# Design review: a nanobody against GSK3-beta interaction protein

The target is GSK3-beta interaction protein from Xenopus tropicalis.

Target sequence: MEVDYNPMDLPVNTVYEDESEFRDLEGTDVKDMCLEAEAIVNDVLFAVGNMFVSKTLPCAVDVAYINVEIKEGTRYCLELTDAGLRVAGYAFDHLAEGLCSQYHETVYSLLDSLSPAYREAFGNALLQRLEALKRDGQS

Starting nanobody, numbered sequentially along its chain: EVQLVESGGGLVQPGGSLTLSCAASGFTVSNFIVAWYRQAPGKKRELVAFIYGSSITRYMDSVKGRFTISRDNAKNSVYLQMNSLRAEDTAVYYCAARAGLNSLPSWGQGTLVTVSS

Folding the sequences together gives this model.
Amino acid sequence: MEVDYNPMDLPVNTVYEDESEFRDLEGTDVKDMCLEAEAIVNDVLFAVGNMFVSKTLPCAVDVAYINVEIKEGTRYCLELTDAGLRVAGYAFDHLAEGLCSQYHETVYSLLDSLSPAYREAFGNALLQRLEALKRDGQS
Amino acid sequence: EVQLVESGGGLVQPGGSLTLSCAASGFTVSNFIVAWYRQAPGKKRELVAFIYGSSITRYMDSVKGRFTISRDNAKNSVYLQMNSLRAEDTAVYYCAARAGLNSLPSWGQGTLVTVSS
């Protein structure tokens, strides 16, 4: 079913519900870690085994938590704040007490440090996206 | 405001070397995916190399072994070292940066490289 193709690409169609509004946050958005966490998951989900924003830990303007299982099978709970992302635990929805871990400015840096399989998958997808964007007659 | 300014292009003889620079402002270059493209007269723009993450790099086959992409975070700049240059490397070279895989890229204005005797 290819319904969507038409104009839409509006992705969607119709204002769509919350997804459209999420994408249409007025231009320069006020930082909201919960919203940023969803964008991060969407950006790299294909390169990990599973990834999703925690529904049981806080999801707020100042902090959010992301569960990830890398393709190697290891699970992490990541903390996102305006300081960046860090490993906060070693199981979904679980924060390890006393864990001292470094903040990374981007999800790319963090996953790159944890997962050779992420590094390969993301690099291949990036190559494809960069080639496709500029091969077809771009002036 | 995100801006990219390429420099370092010029005329060089076959077999020569040249270093292109891409100076970034308005963002921290290490947080972005940065790529070099080139466009020869009458040809489509093509990817040359890119760098992202903790300095992970990839190259197209046509330049692998001859070109090296690198990043200097202190100068907020990305470089393309081009060695063993050939006439077919003649092109306008552009740098492009994007915040993530699904983000639109920002482009520089380009720098011309001419490889000719």
């Amino acid at each position: 079913m290819e319904v969507d193709y038409n104009p839409m690409d509006l992705p969607v169609n119709t204002v769509y519900e919350d997804e459209s509004e999420f994408r249409d946050l007025e231009g320069t958005d006020v930082k909201d870690m919960c919203l940023e966490a969803e964008a991060i998951v969407n950006d790299v989900l294909f390169a990990v085994g599973n990834m999703f924003v925690s529904k049981t830990l806080p999801c707020a303007v100042d902090v959010a938590y992301i569960n990830v299982e890398i393709k190697e099978g290891t699970r992490y709970c990541l903390e996102l704040t305006d300081a960046g992302l860090r490993v906060a635990g070693y199981a979904f929805d679980h924060l390890a007490e006393g864990l001292c871990s470094q903040y990374h400015e981007t999800v790319y840096s963090l996953l790159d440090s944890l997962s050779p399989a992420y590094r390969e998958a993301f690099g291949n997808a990036l190559l494809q996206r960069l080639e496709a964007l500029k091969r077809d007659g771009q002036s | 405001e995100v801006q990219l300014v390429e420099s370092g292009g010029g005329l060089v003889q076959p077999g020569g070397s040249l270093t292109l620079s891409c100076a970034a402002s308005g963002f921290t270059v290490s947080n972005f995916i940065v790529a070099w493209y080139r466009q020869a007269p009458g040809k489509k723009r093509e990817l040359v190399a890119f760098i992202y993450g903790s300095s992970i790099t990839r190259y197209m086959d046509s330049v692998k072994g001859r070109f090296t992409i690198s990043r200097d975070n202190a100068k907020n700049s990305v470089y393309l070292q081009m060695n063993s240059l050939r006439a077919e490397d003649t092109a306008v070279y552009y740098c492009a940066a994007r915040a993530g895989l699904n983000s639109l890229p920002s482009w520089g204005q380009g720098t011309l490289v001419t490889v000719s005797s």

All complexes described here are computed models, and the binding outcomes drawn from them are predictions, not measurements.

## L to V at position 101

Changing the binder's L to V at position 101 is predicted to be tolerated, scoring about level with the starting design, which remains the running best. In CDR3, L101 rests against target F46, F122, L126 and R129. The shorter valine loses F46 but keeps the others, and its backbone hydrogen bond moves from target R129 to D43. This largely hydrophobic patch seems to accept a smaller nonpolar side chain.

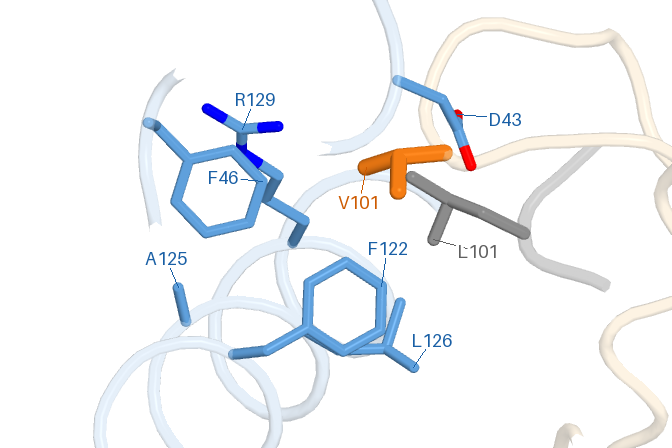
L to V at position 101, with the old side chain gray, the new one orange, and target residues including F46, F122 and L126 blue. Dashes in these pictures mark polar contacts in a single prediction; the text goes by what most predictions agree on, which may be fewer bonds.

## F to V at position 50, G to L at 53, L to E at 101, N to H at 102

This design scores far below the running best. Before the mutations, binder F50 covers target L126, L127 and L130, G53 grazes Y108, L101 occupies the hydrophobic patch, and N102 hydrogen-bonds to R129. The new complex cannot be modelled reliably. Shrinking F50 and placing a charge in the patch are plausible costs, though neither is isolated.

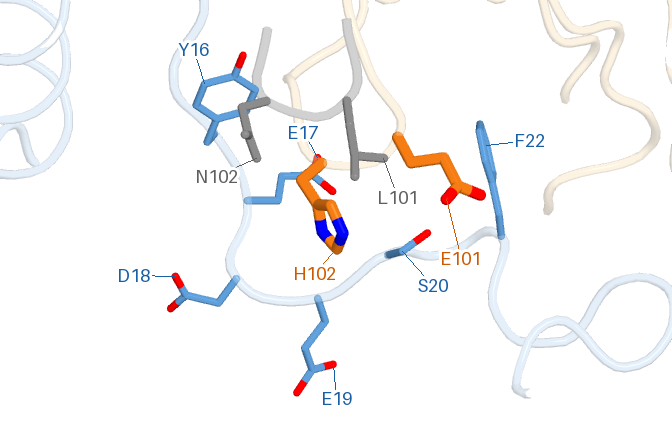
L to E at position 101 and N to H at 102 near target Y16, E17 and F22, with the earlier binder superimposed on the new pose.

## A to V at position 35, L to R at 101, N to Y at 102

The result is probably a poorer predicted binder and is set aside. Binder V35 makes fuller contact with target L130 than alanine does, but R101 loses L126 while keeping F46 and F122. Binder Y102 trades the hydrogen bond to target R129 for packing and reaches E17. The whole pose shifts, making any one mutation hard to blame.

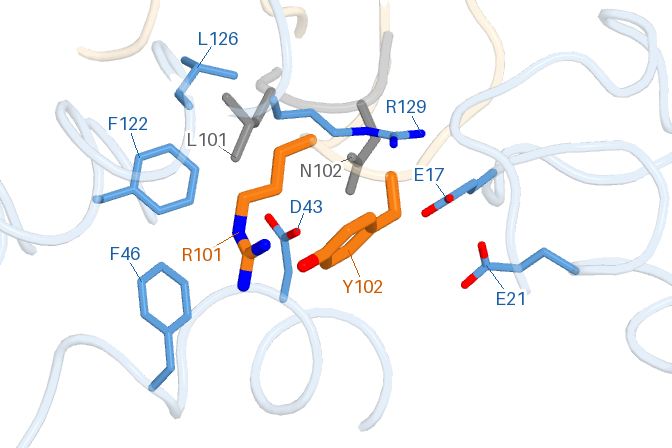
L to R at position 101 and N to Y at 102, with target E17, F46, F122 and R129.

## N to G at position 102

Glycine here is predicted to be tolerated, and the running best is unchanged. The binder gives up N102's hydrogen bond to target R129, leaving only glancing contact with R129 and D43. That bond appears dispensable, although new packing against target L133 and R135 may compensate.

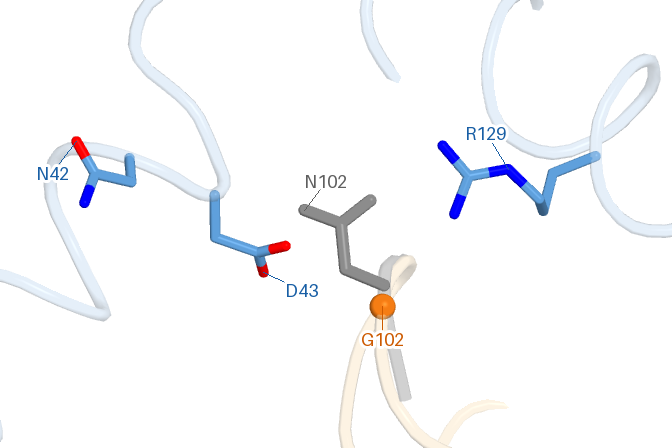
N to G at position 102 beside target N42, D43 and R129.

## F to L at position 50, S to Y at 54, R to L at 58

With these CDR2 mutations, the nanobody is predicted to bind far more weakly. In the running best, binder F50 lies on the target's leucines, S54 hydrogen-bonds to D112, and R58 forms a salt bridge with E120 and a hydrogen bond with N124. Leucine cannot reproduce arginine's polar interactions, which may contribute, but there is no dependable pose to inspect.

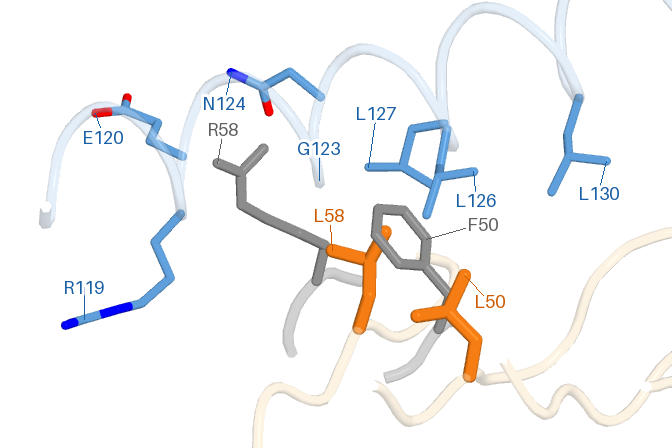
R to L at position 58 and F to L at 50, with target E120, N124, L126 and L130.

## I to F at position 33

This CDR1 mutation is predicted to be damaging and is not kept. Binder I33 touches target L126, whereas the phenylalanine design has no well-defined placement. Both residues are hydrophobic, so the ring's size or shape is the likelier problem.

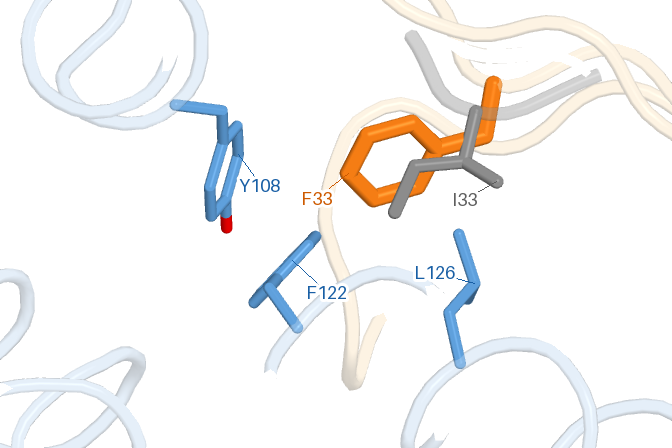
I to F at position 33 near target Y108, F122 and L126.

## Y to F at position 52, S to Y at 54, R to Y at 58, N to Y at 102

The combination is a far poorer predicted binder than the running best. It replaces residues that hydrogen-bond to the target: binder Y52 to the G123 backbone, S54 to D112, R58 to N124 and N102 to R129. Disturbing these together while adding bulky rings may be too costly, though the new pose is too uncertain to tell.

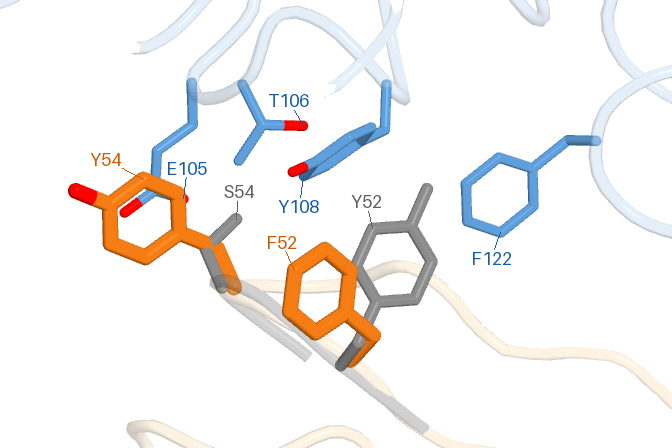
Y to F at position 52 and S to Y at 54 near target T106, Y108 and F122, with the earlier binder overlaid on the new pose.

## Y to W at position 52

Tryptophan scores above the starting design, and this design becomes the running best. Binder Y52 contacts target F122 and L126 and hydrogen-bonds to the G123 backbone. W52 gives up that bond and lies against all three residues. Its broader ring probably covers this stretch of helix better, helped by the absence of a side chain on G123.

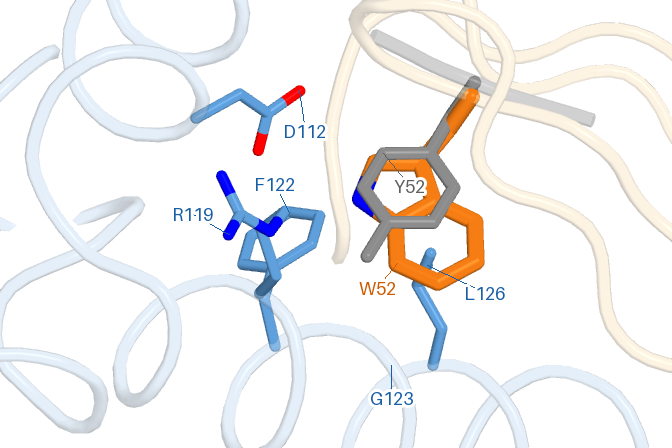
Y to W at position 52 against target F122, G123 and L126.

## N to S at position 31, F to V at 50, G to D at 53

This design probably scores below the running best and is not carried forward. Binder S31 has less contact with target T106 than N31 does, and V50 keeps L130 but loses L126 and L127. Binder D53 gains hydrogen bonds to target S109, yet sits near the similarly charged D112. Lost packing and repulsion may outweigh the new bonds.

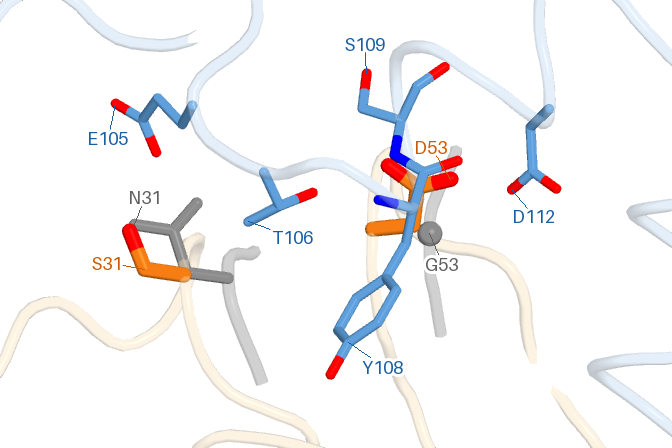
G to D at position 53 and N to S at 31, with target T106, S109 and D112.

## I to W at position 33, F to M at 50, A to V at 99

Together these mutations are predicted to be highly damaging. In the running best, binder I33 meets target F122 and L126, F50 covers the leucines, and the A99 backbone hydrogen-bonds to Y108. No trustworthy pose emerges afterward. Crowding at position 33 would agree with the earlier phenylalanine result, but the other mutations may contribute.

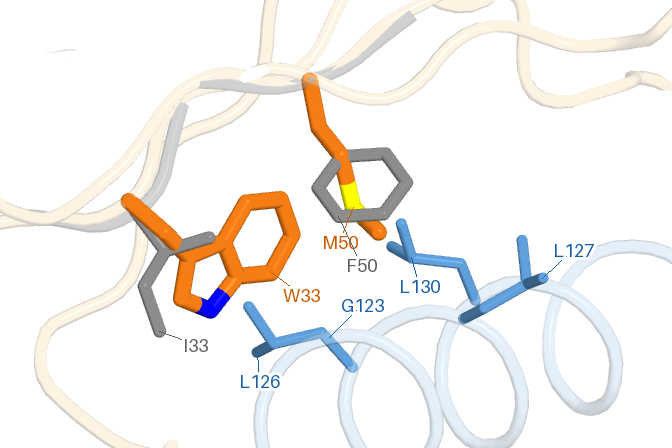
F to M at position 50 and I to W at 33 near target L126, L127 and L130, with the earlier binder aligned to the new pose.

## N to L at position 31, A to P at 99, S to A at 103

This design is predicted to bind more tightly, and all three mutations join W52 in the running best. Binder L31 keeps the contact with target T106 and adds E105. Binder P99 loses the backbone hydrogen bond to target Y108, while position 103 has no consistent contact before or after. The contacts explain little of the gain; proline may help by stiffening CDR3.

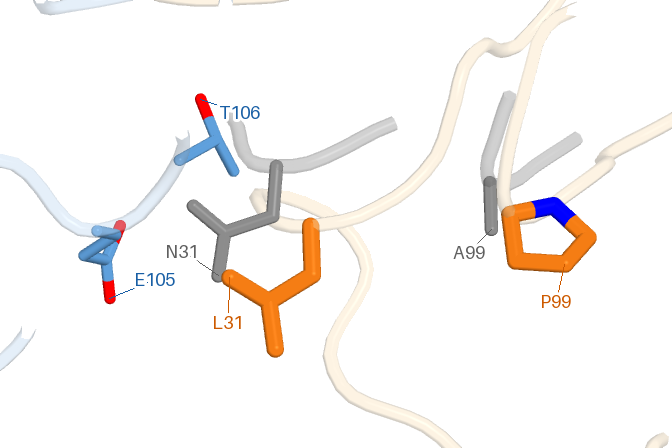
N to L at position 31 and A to P at 99, with target E105 and T106.

## L to P at position 104

Proline here scores about the same as the running best and is not adopted. Binder L104 only brushes target S139, and P104 has no lasting contact. Other contacts around the target's C-terminal end rearrange with little net effect, suggesting that this side chain is peripheral.

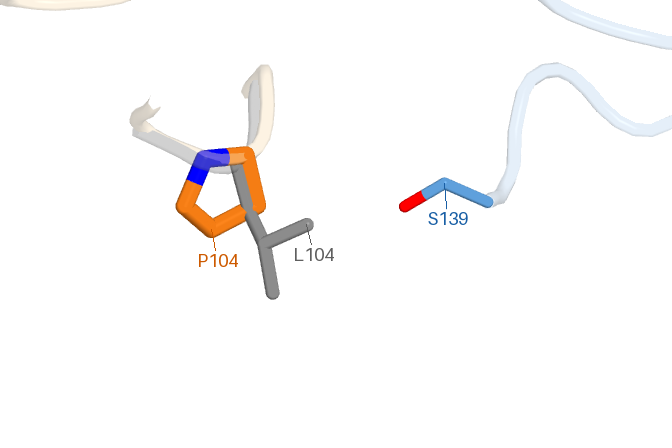
L to P at position 104 near target S139.

## L to N at position 31, L to D at 101, L to H at 104

These mutations make a far poorer predicted binder. New polar contacts do appear: binder N31 hydrogen-bonds to target E105, H104 does so with R135, and D101 forms a salt bridge with R129. However, D101 abandons leucine's packing against target F46, F122, A125 and L126 and approaches the negatively charged D43. The added bonds seem a poor exchange for covering the hydrophobic patch.

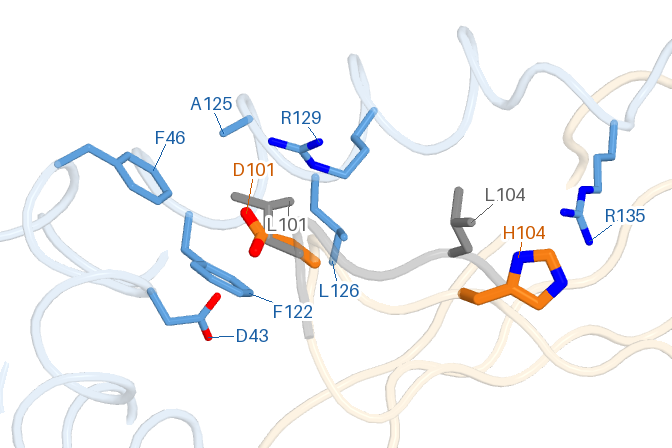
L to D at position 101 and L to H at 104, with target D43, F46, F122, R129 and R135.

## F to D at position 32, I to T at 56, R to L at 98, L to F at 101

This design scores far above the running best and replaces it. Binder F101 retains leucine's contacts with target F46, F122, A125, L126 and R129, and adds backbone hydrogen bonds to D43 and Y108. Its ring may fill the patch more completely.

Binder D32 meets target T106 and Y108, where F32 has no steady contact. Binder T56 turns a marginal contact with target D112 into a hydrogen bond and leans on R119, and W52 now bonds to D112 too. Binder L98 settles against target L133 and removes a positive charge near R129. Any of these could help, and this design does not separate their shares.

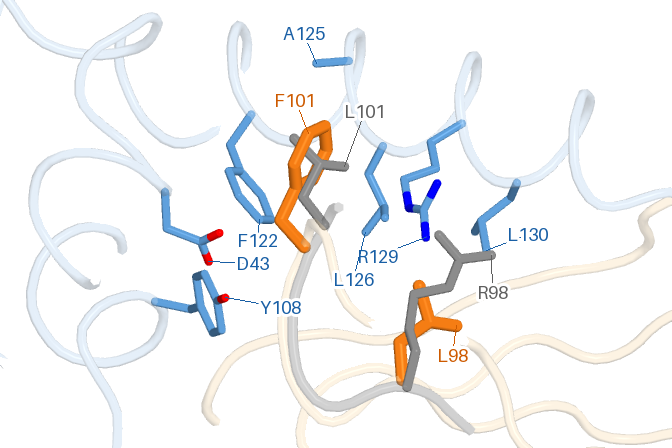
L to F at position 101 and R to L at 98, with target D43, Y108, F122, L126 and R129.

## F to L at position 101, N to Y at 102, A to G at 103

The nanobody is now predicted to bind far more weakly, so the running best stands. Binder L101 loses packing against target F122 and R129, along with the backbone bonds to D43 and Y108. Binder Y102 drops asparagine's hydrogen bond to target D43, while G103 keeps the backbone bond to R129. Losing the F101 ring is a likely cost, and glycine may also loosen the loop.

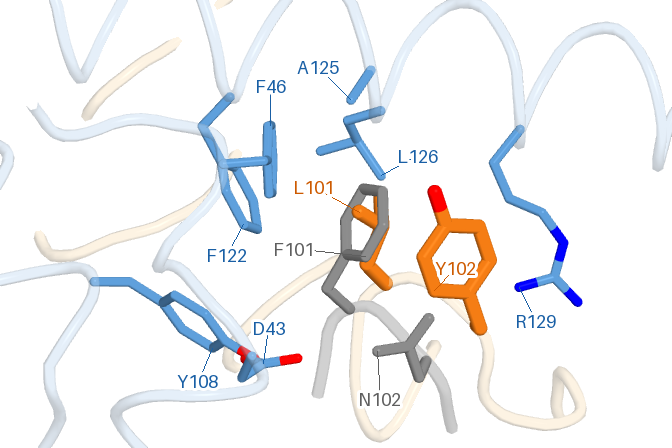
F to L at position 101 and N to Y at 102, with target D43, F46, F122 and R129.

## D to Y at position 32, T to I at 56, F to L at 101

This set scores below the running best. Binder Y32 loses contact with target T106 and Y108, and I56 touches D112 but cannot hydrogen-bond as threonine does. Binder L101 still covers the patch, without the backbone bonds to target D43 and Y108. The W52 bond to target D112 also disappears. The result supports D32, T56 and F101 as a group.

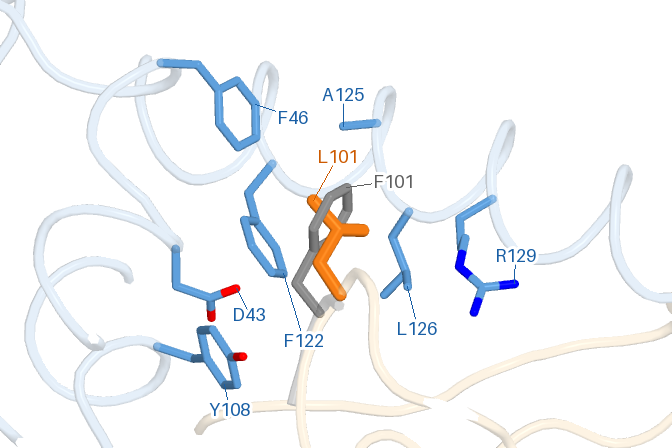
F to L at position 101 among target D43, F46, Y108, F122 and L126.

## T to P at position 28, S to A at 54, N to Y at 102

These mutations are predicted to be advantageous, and all enter the running best. Binder Y102 exchanges a hydrogen bond with target D43 for packing against it, and its backbone bonds to R129. Binder A54 loses serine's hydrogen bond to target S109, and position 28 has no steady contact either way. Y102 offers the most visible explanation, but it also occurs in poorer designs lacking F101, so any benefit may depend on its neighbors.

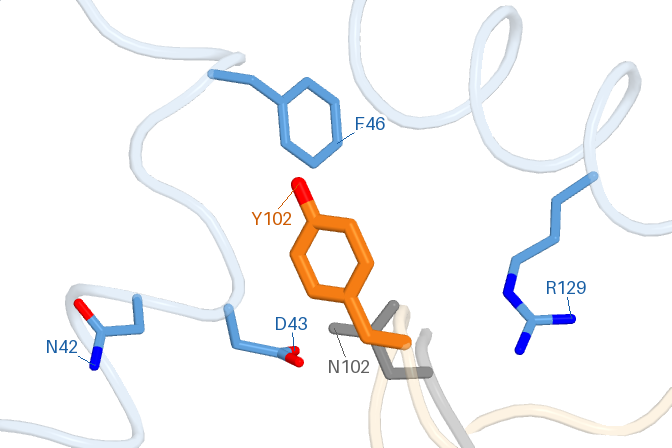
N to Y at position 102 beside target N42, D43, F46 and R129.

## W to Y at position 52, F to L at 101, Y to N at 102

Restoring these starting residues gives a far poorer predicted binder. Binder Y52 hydrogen-bonds to the target's R119 backbone instead of D112, L101 loses packing against R129 and the backbone bond to D43, and N102 regains its own D43 bond. Binder D32 and I33 also lose contact with target Y108. The outcome is consistent with a preference for large rings at positions 52 and 101.

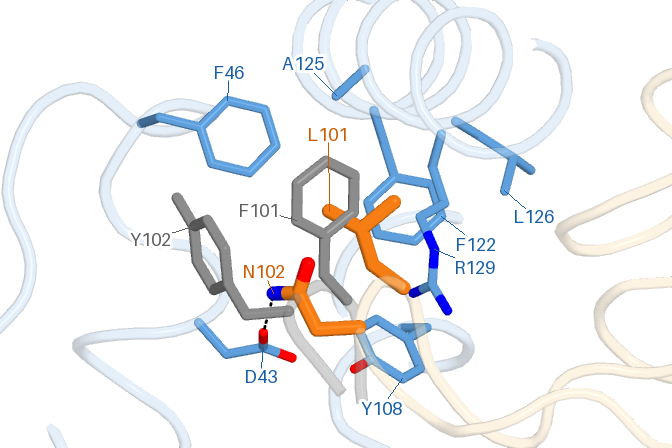
F to L at position 101 and Y to N at 102, with target D43, F46, Y108 and R129.

## W to F at position 52

Phenylalanine is predicted to be damaging, and W52 stays. Binder F52 still lies against target F122, G123 and L126 and adds R119, but lacks the ring NH to donate a hydrogen bond to D112. Backbone bonds from binder F101 to target D43 and from Y102 to R129 also vanish. Because tryptophan outscores tyrosine even before its D112 bond appears, ring size probably matters as well.

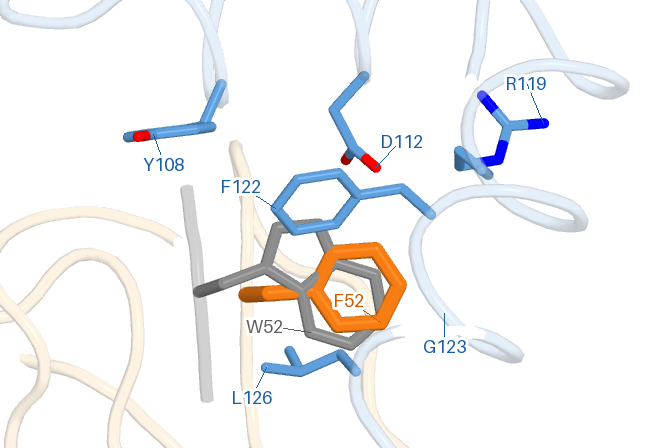
W to F at position 52, with target D112, R119, F122, G123 and L126.

## The final design and what the predictions favor

The best design overall is the one that adds P28, A54 and Y102. It also carries L31, D32, W52, T56, L98, P99, F101 and A103 from earlier mutations. It scores far above the starting nanobody, and its interface is modelled with confidence.

Final sequence: EVQLVESGGGLVQPGGSLTLSCAASGFPVSLDIVAWYRQAPGKKRELVAFIWGASTTRYMDSVKGRFTISRDNAKNSVYLQMNSLRAEDTAVYYCAALPGFYALPSWGQGTLVTVSS

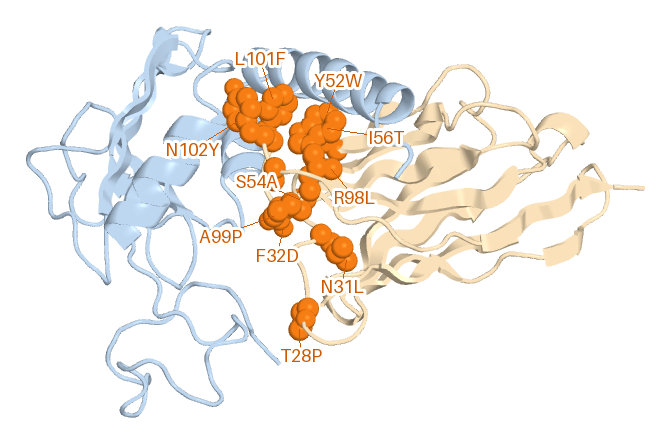
The whole final complex, with the target pale blue, the binder pale orange and side chains that differ from the start as orange spheres.

The predictions favor a binder that covers the hydrophobic face of the target helix bearing F122, L126, L127 and L130, along with nearby F46. Tryptophan at binder position 52 has the clearest support, scoring above both tyrosine and phenylalanine in single mutations. Position 101 appears to need a nonpolar side chain, preferably phenylalanine, and every design replacing F50 scores lower or probably lower, though both preferences rest on combined mutations. Binder I33, A35, Y37, L47 and M60 complete this surface.

Around that core, the favored design has binder W52 and T56 hydrogen-bonding to target D112, R58 to N124, and the CDR3 backbone to D43 and R129. Binder D32 rests against target T106 and Y108. Positions 102 and 104 look more permissive, each tolerating a very different residue.

The predictions argue against large rings at binder position 33, charged residues at 101, and combinations that shrink F50 or replace R58. Acidic side chains close to target D43 or D112 also deserve caution. In these models, extra polar contacts do not appear to make up for leaving the target's hydrophobic face uncovered.